Minibinder edits against an HxlR family regulator

The target is a DNA-binding transcriptional regulator of the HxlR family from Actinomycetes, possibly a single domain of it. The site is a mostly helical surface bordered by loops. Structures and outcomes here all come from computation, and none is measured in an assay.

Target sequence: MLSGKWTAMLVRELLCGPLRFGELRAALGNPSAKTLTDRLRALEHDGVLTRTLYPEIPPRVEYELTERGRELWPVLTALHDWGVGHPRA

Starting binder, 88 residues: SSAAAFVNVAVEIVFDELRDIISRVRRDDDDDDDDDDDDDDDDDDDEDLIALKALMDRVEELMNKIFERHNVPPPERFVKFFRSLRAL

Here is the predicted structure of the unmutated complex.
């Protein structure tokens, strides 16, 4: 039940362009492959991102935000900037 | 519809982020009890609440633009969430 937190991190990582599975996994702190795969599949189903297979050897897969997914940028940026600006260590 | 599904995902993401932020503000209130210079707690708490309410206003504004763009009315749970926070 950790869906929203991972989703926000995924979206923020993809704002600069498409990424491969390994790049996303590393950027998110190496969650299990199953966890990341399940989240990417859900986001693809809901129209937030697309998955593209390039038929190379070995195959290359990239994930990229849709136009709709990019609409989340301003609100997620506002929320992220709050967290950075209000550390309570 | 597809637009409605996206809007619901957007609301869920925003709610999860806001819950985390609100939780952090509440935990920081506990820190001040251990130190003697503690009367500042009340003023700091007020500033944090004011800043949090400003964030919530900005988030509500941005989300309403998304709802409008997709011709989807604001989901009832979104309206109720922000209404209840304004009562604080």
């Amino acid at each position: 039940m950790l869906s929203g937190k991972w989703t926000a991190m995924l979206v923020r990582e993809l704002l600069c362009g498409p990424l491969r599975f390994g790049e996303l996994r590393a950027a998110l702190g190496n969650p299990s492959a199953k966890t990341l795969t399940d989240r990417l599949r859900a986001l693809e189903h809901d129209g937030v991102l697309t998955r593209t297979l390039y038929p190379e050897i070995p195959p290359r897969v990239e994930y990229e935000l849709t136009e709709r997914g990019r609409e989340l940028w301003p609100v997620l940026t506002a929320l992220h900037d709050w967290g950075v600006g209000h550390p309570r260590a | 519809s597809s637009a409605a599904a996206f809007v619901n995902v957007a609301v869920e993401i925003v709610f999860d982020e806001l819950r985390d932020i609100i939780s952090r503000v509440r935990r920081d209130d506990d820190d001040d009890d251990d130190d003697d210079d503690d009367d500042d707690d009340d003023d700091d708490d007020d500033e944090d609440l004011i800043a949090l309410k400003a964030l919530m206003d900005r988030v509500e504004e941005l989300m309403n633009k998304i709802f409008e763009r997709h011709n989807v009315p604001p989901p009832e749970r979104f309206v109720k969430f922000f209404r209840s926070l304004r009562a604080l």

The binder's first and third helices lie across nonpolar target residues, including V48, L72, V75, L79 and W82, with charged ones such as R68, E71 and R88 alongside. Each mutant is made from and compared with the working design, the best so far. Residues are the binder's unless labelled as the target's.

1. Computed for D16N/E17I/L62V: weaker binding to the target. In the first helix, N16 loses the hydrogen bond that aspartate makes to the backbone of target G4, while I17 keeps target L79 but trades A8 for G4. V62, in the third helix, still meets target P74 and V75. The lost bond is a plausible cause, though it is not isolated. The edits are dropped.

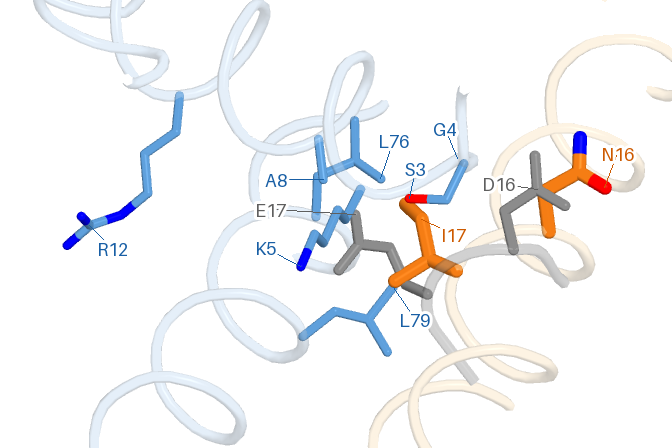
E17I and D16N near target G4, A8 and L79, with old side chains gray, new ones orange and target residues blue. Here and below, any dashes link polar atoms that lie close in one sampled model; the text goes by what most predictions agree on, which may be fewer bonds.

2. The predicted grip of the H70N variant on the target tightens. In the third helix, histidine rests against target R68 and E71 but hydrogen-bonds only to E71, whereas asparagine bonds to both. A small amide that can both donate and accept seems to suit this oppositely charged pair. F6 also gains target G69. This becomes the working design.

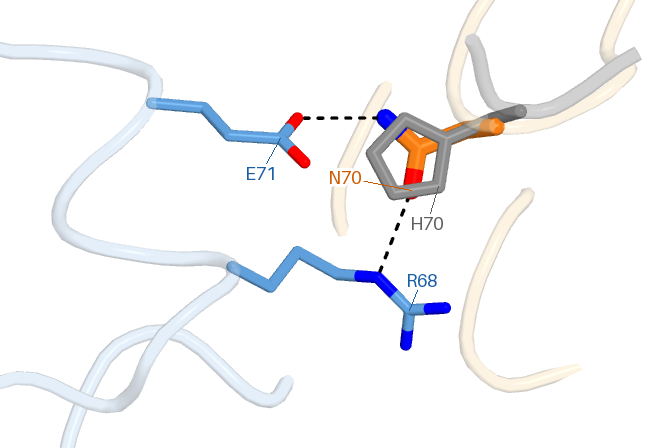
H70N with target R68 and E71.

3. It would seem that E17V leaves predicted affinity for the target about where it was. Valine keeps the contact with target L79 and gives up A8, so the glutamate's charge appears dispensable. Elsewhere, D20 gains a salt bridge to target K5 while R24 lets go of target R88. E17 stays.

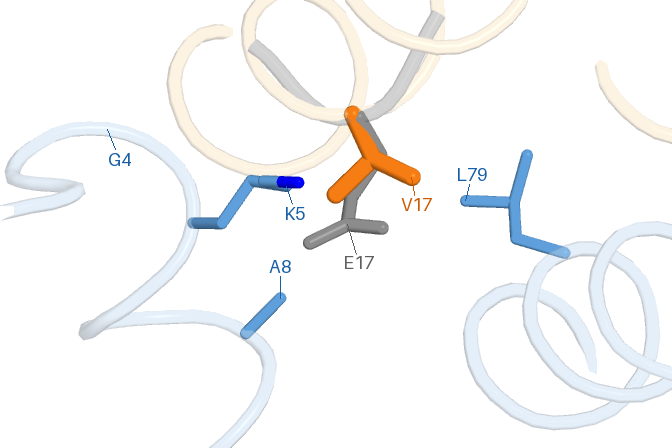
E17V with target G4, K5, A8 and L79.

4. With A5G/E12S/M63L, modelled binding holds roughly steady. Near the start of the first helix, G5 only grazes target D46, against which alanine sits. Position 12 skims target G4 either way, and L63 loses methionine's contact with target V75. These contacts may matter little, or the new D20 bridge to target K5 may offset them. The working design is unchanged.

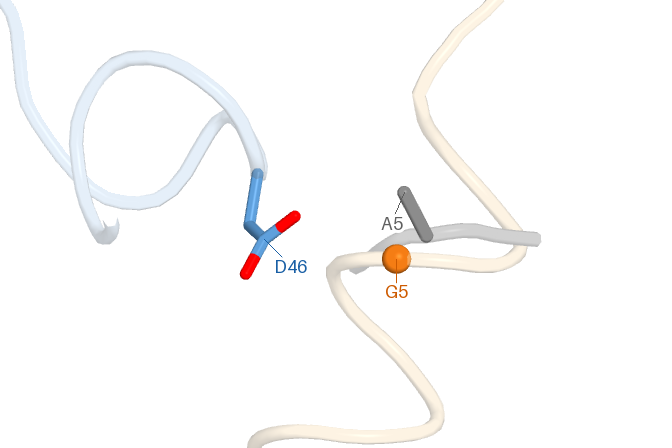
A5G beside target D46.

5. All told, the L55P variant is predicted to bind the target more weakly. In the third helix, leucine spans target A78, L79 and W82, and proline reaches only W82. Proline is shorter and can bend a helix, which may also explain why I13 and E17 lose target A8 and V14 loses target V75. L55 stays.

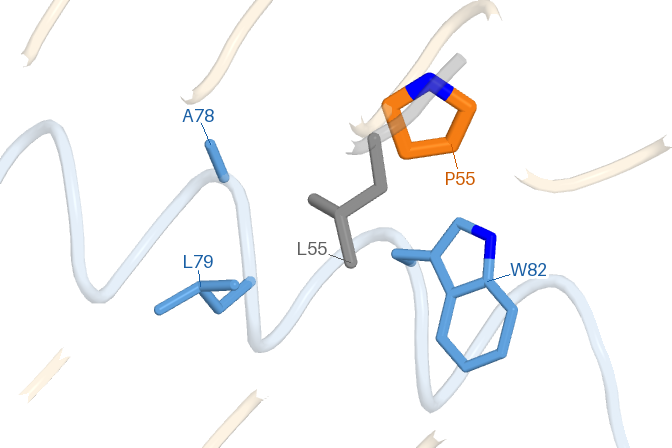
L55P with target A78, L79 and W82.

6. Computed for A5N/N70K: much weaker binding to the target. N5 has no lasting contact where alanine meets target D46. K70 forms a salt bridge with target E71 but gives up the bond to target R68, whose positive charge may repel it. F6 also loses target V48 and G69. The edits' shares cannot be separated, and both are discarded.

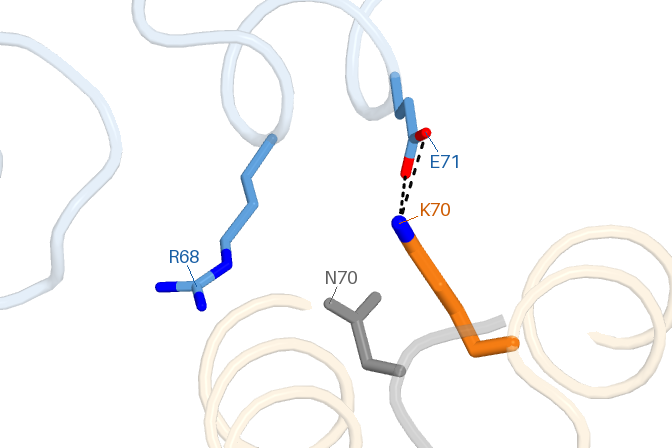
N70K with target R68 and E71.

7. The modelled grip of the A5G/E12Q/L62Q variant on the target tightens. G5 eases off target D46, Q12 brushes target L2 as well as G4, and Q62 keeps leucine's contacts with target P74 and V75. The clearer gains lie nearby: F6 makes a backbone-to-backbone hydrogen bond with target D46, V9 reaches target L43 and I13 reaches target G4. The first helix may be settling closer, but A5G also appears in the neutral mutant 4, and no edit can take sole credit. All three enter the working design.

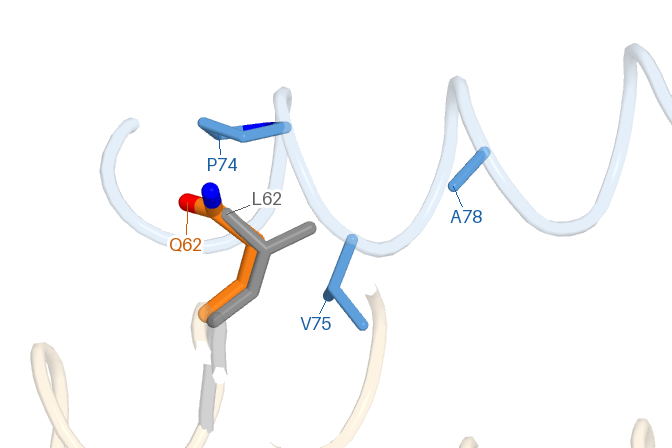
L62Q with target P74, V75 and A78.

8. It would seem that A4R/Q12S/I21R leaves predicted affinity for the target lower. Position 4 stays clear of the target, and position 12 remains marginal. In the first helix, R21 keeps isoleucine's contact with target W82 and adds packing and a backbone hydrogen bond at target L79. These gains do not explain the decline, though a charge on this nonpolar patch could. The edits are dropped.

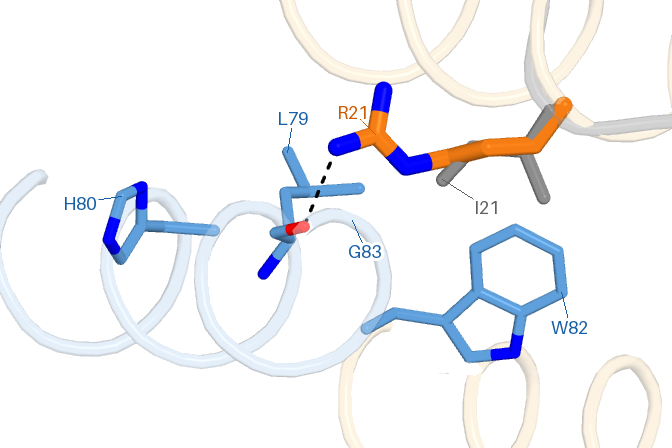
I21R with target L79, H80, W82 and G83.

9. With D20L/Q62R/R69I, modelled binding weakens. L20 cannot make aspartate's salt bridge to target K5, and I69, in the third helix, hardly reaches target E71, against which arginine lies. R62 adds a hydrogen bond to the backbone of target P74. Removing charges that complement the target may outweigh that gain. None is kept.

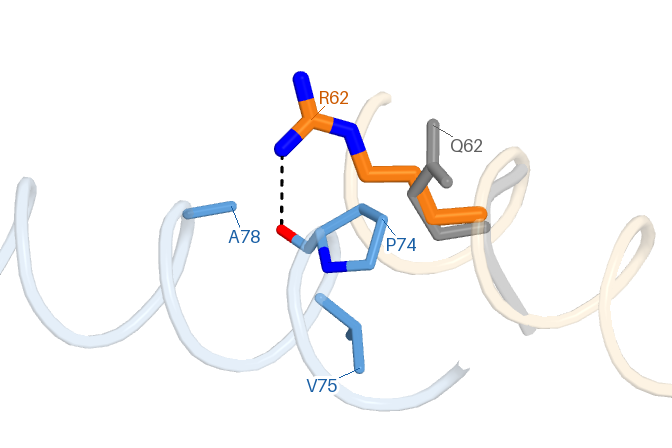
Q62R with target P74, V75 and A78.

10. All told, the A3W/Q12R/Q62W variant is predicted to bind the target far more weakly. W3 presses against target R68, which alanine only skims, and W62 extends to target A78, while R12 loses its light contacts. Meanwhile F6 loses target G69, D20 loses its packing on target K5 and R58 loses target A78. The added bulk may displace the helices. The working design stands.

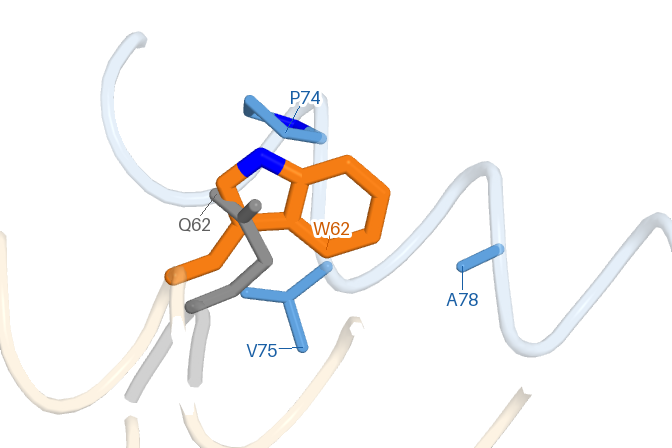
Q62W with target P74, V75 and A78.

11. Computed for F6W/R69Y: much weaker binding to the target. W6 keeps phenylalanine's contacts with target V48, R68, G69 and L72 and adds a hydrogen bond to target E71, but loses the backbone bond to target D46. Y69 scarcely meets target E71. I13 also loses target G4 and D20 loses target K5, perhaps because the larger ring shifts the first helix. Neither edit is retained.

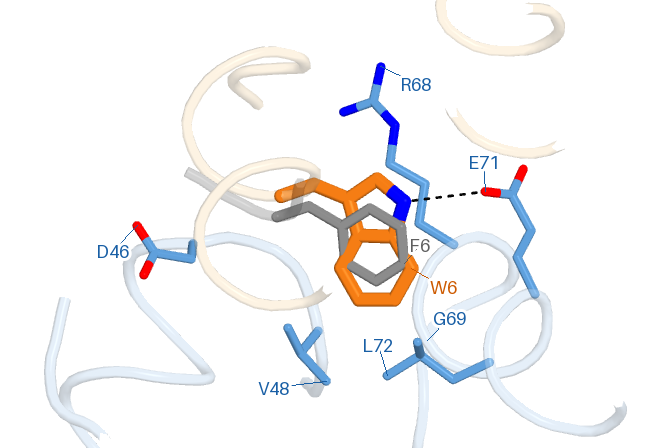
F6W with target D46, V48, R68, G69, E71 and L72.

12. The predicted grip of the G5M/R69N variant on the target loosens. M5 lies against target H45 and D46, far more contact than glycine makes, but V9 loses target L43 and V48. N69 still meets target E71, without arginine's complementary charge. Crowding at position 5 or the missing charge could be responsible. G5 and R69 stay.

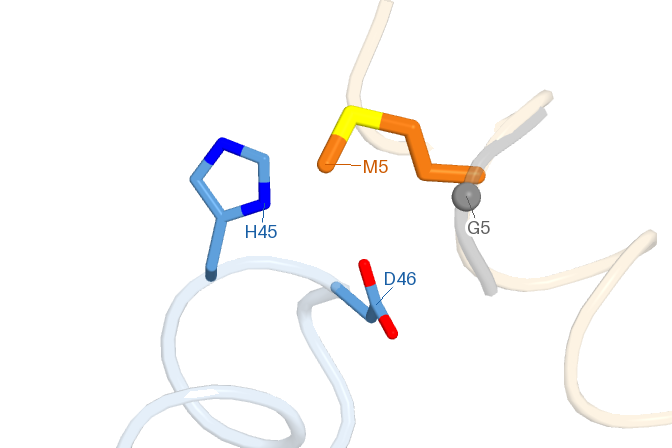
G5M with target H45 and D46.

13. It would seem that D48L/Q62P leaves predicted affinity for the target higher. In the third helix, D48 has no stable contact in the working design, whereas leucine settles against target W82 and H86, a sensible match for their rings. P62 keeps target P74 and V75. I13 gains target L72, R24 gains target W82 and D20 bridges to target R88, although L18 and V25 lose their contacts. Neither edit is tested alone, and both are carried forward.

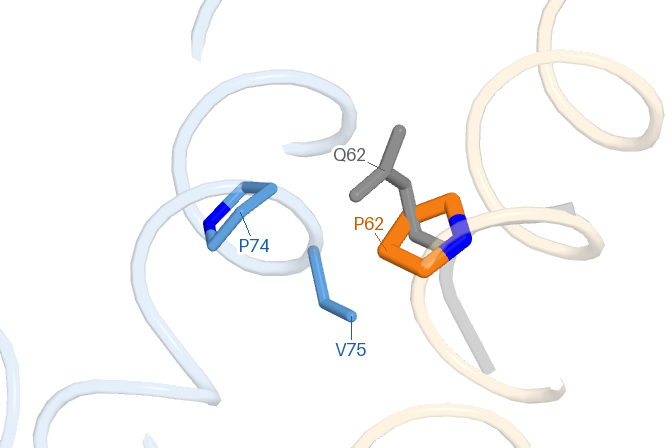
Q62P with target P74 and V75.

14. With R24Y, modelled binding holds about steady. In the first helix, arginine lies on target W82 and hydrogen-bonds to the backbone of target H86, but sits near the like charge of target R88. Tyrosine rests on both W82 and R88, removing the repulsion along with the bond, and D20 loses its bridge to target R88. The changes appear to cancel, and R24 stays.

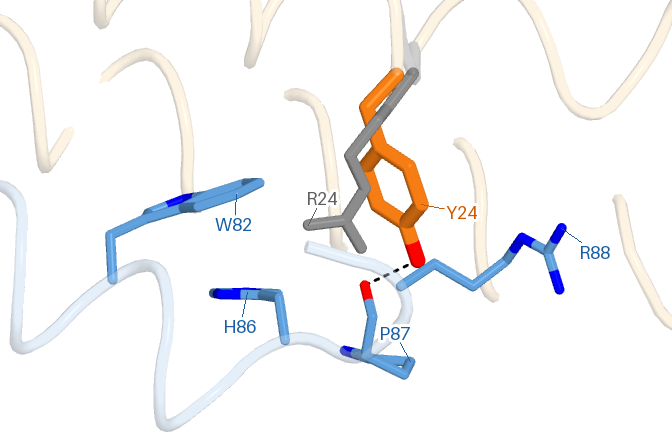
R24Y with target W82, H86, P87 and R88.

15. All told, the I21R variant is predicted to bind the target far more weakly. Arginine still meets target W82, but R24 loses target W82 and H86, and D20 loses its bridge to target R88. This edit from mutant 8, now tested alone, suggests that a long, positive side chain here disrupts its neighbours. I21 stays.

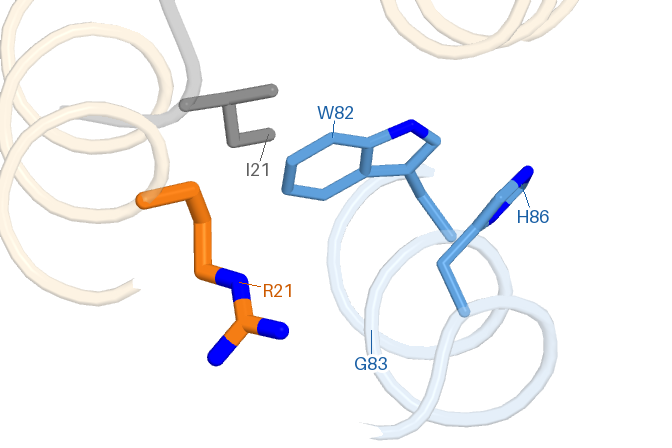
I21R with target W82, G83 and H86.

16. Computed for Q12S/P62Q: weaker binding to the target. S12 loses the faint contacts with target L2 and G4, and Q62 meets target P74 and V75 as proline does. V14, L18 and V59 gain packing, but the contacts that I13, D20 and R24 acquire in mutant 13 disappear, even with L48 present. Proline may help set the helices' placement, though Q12S confounds the comparison. The edits are dropped.

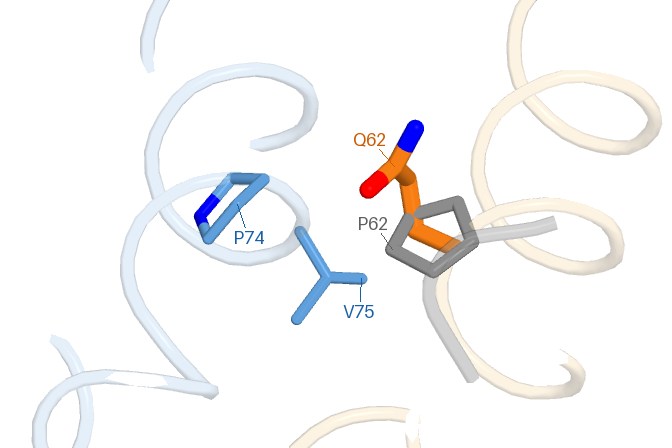
P62Q with target P74 and V75.

The best design overall is mutant 13, which carries A5G/E12Q/D48L/L62P/H70N relative to the start. It is predicted to bind far more strongly than the starting binder, and its interface is modelled with confidence.

Final binder: SSAAGFVNVAVQIVFDELRDIISRVRRDDDDDDDDDDDDDDDDDDDELLIALKALMDRVEEPMNKIFERNNVPPPERFVKFFRSLRAL

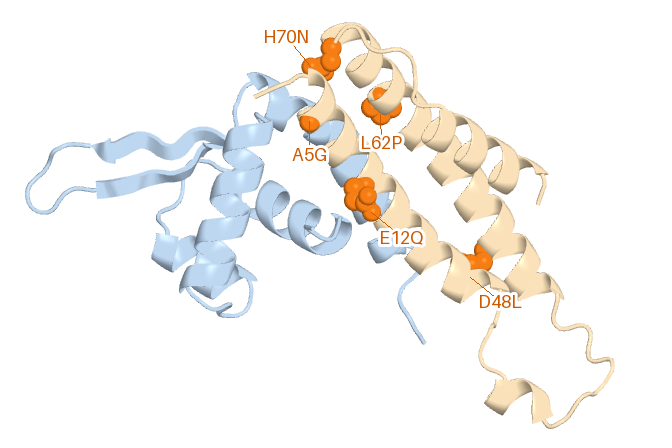
The final complex, with the target pale blue, the binder pale orange and side chains that differ from the start as orange spheres.

The predictions favor nonpolar side chains of moderate size along the interface: F6, V9 and I13 over the surface containing target V48, L72 and A8, and I21, L48 and L55 around target W82. Proline at 62 fits beside target P74 and V75 in the best design, although that position is only ever edited in company.

At the edges, the predictions favor matched polar groups: D16 at the backbone of target G4, D20 with target K5 and R88, R58 with target D81, R69 beside target E71, and a small amide at 70 for target R68. Position 17 tolerates valine and position 24 tyrosine. The clearest things to avoid are arginine at 21 and proline at 55. Evidence from combined edits also argues against larger side chains at 3, 5 and 6, arginine or tryptophan at 62, lysine at 70, and replacing D16, D20 or R69.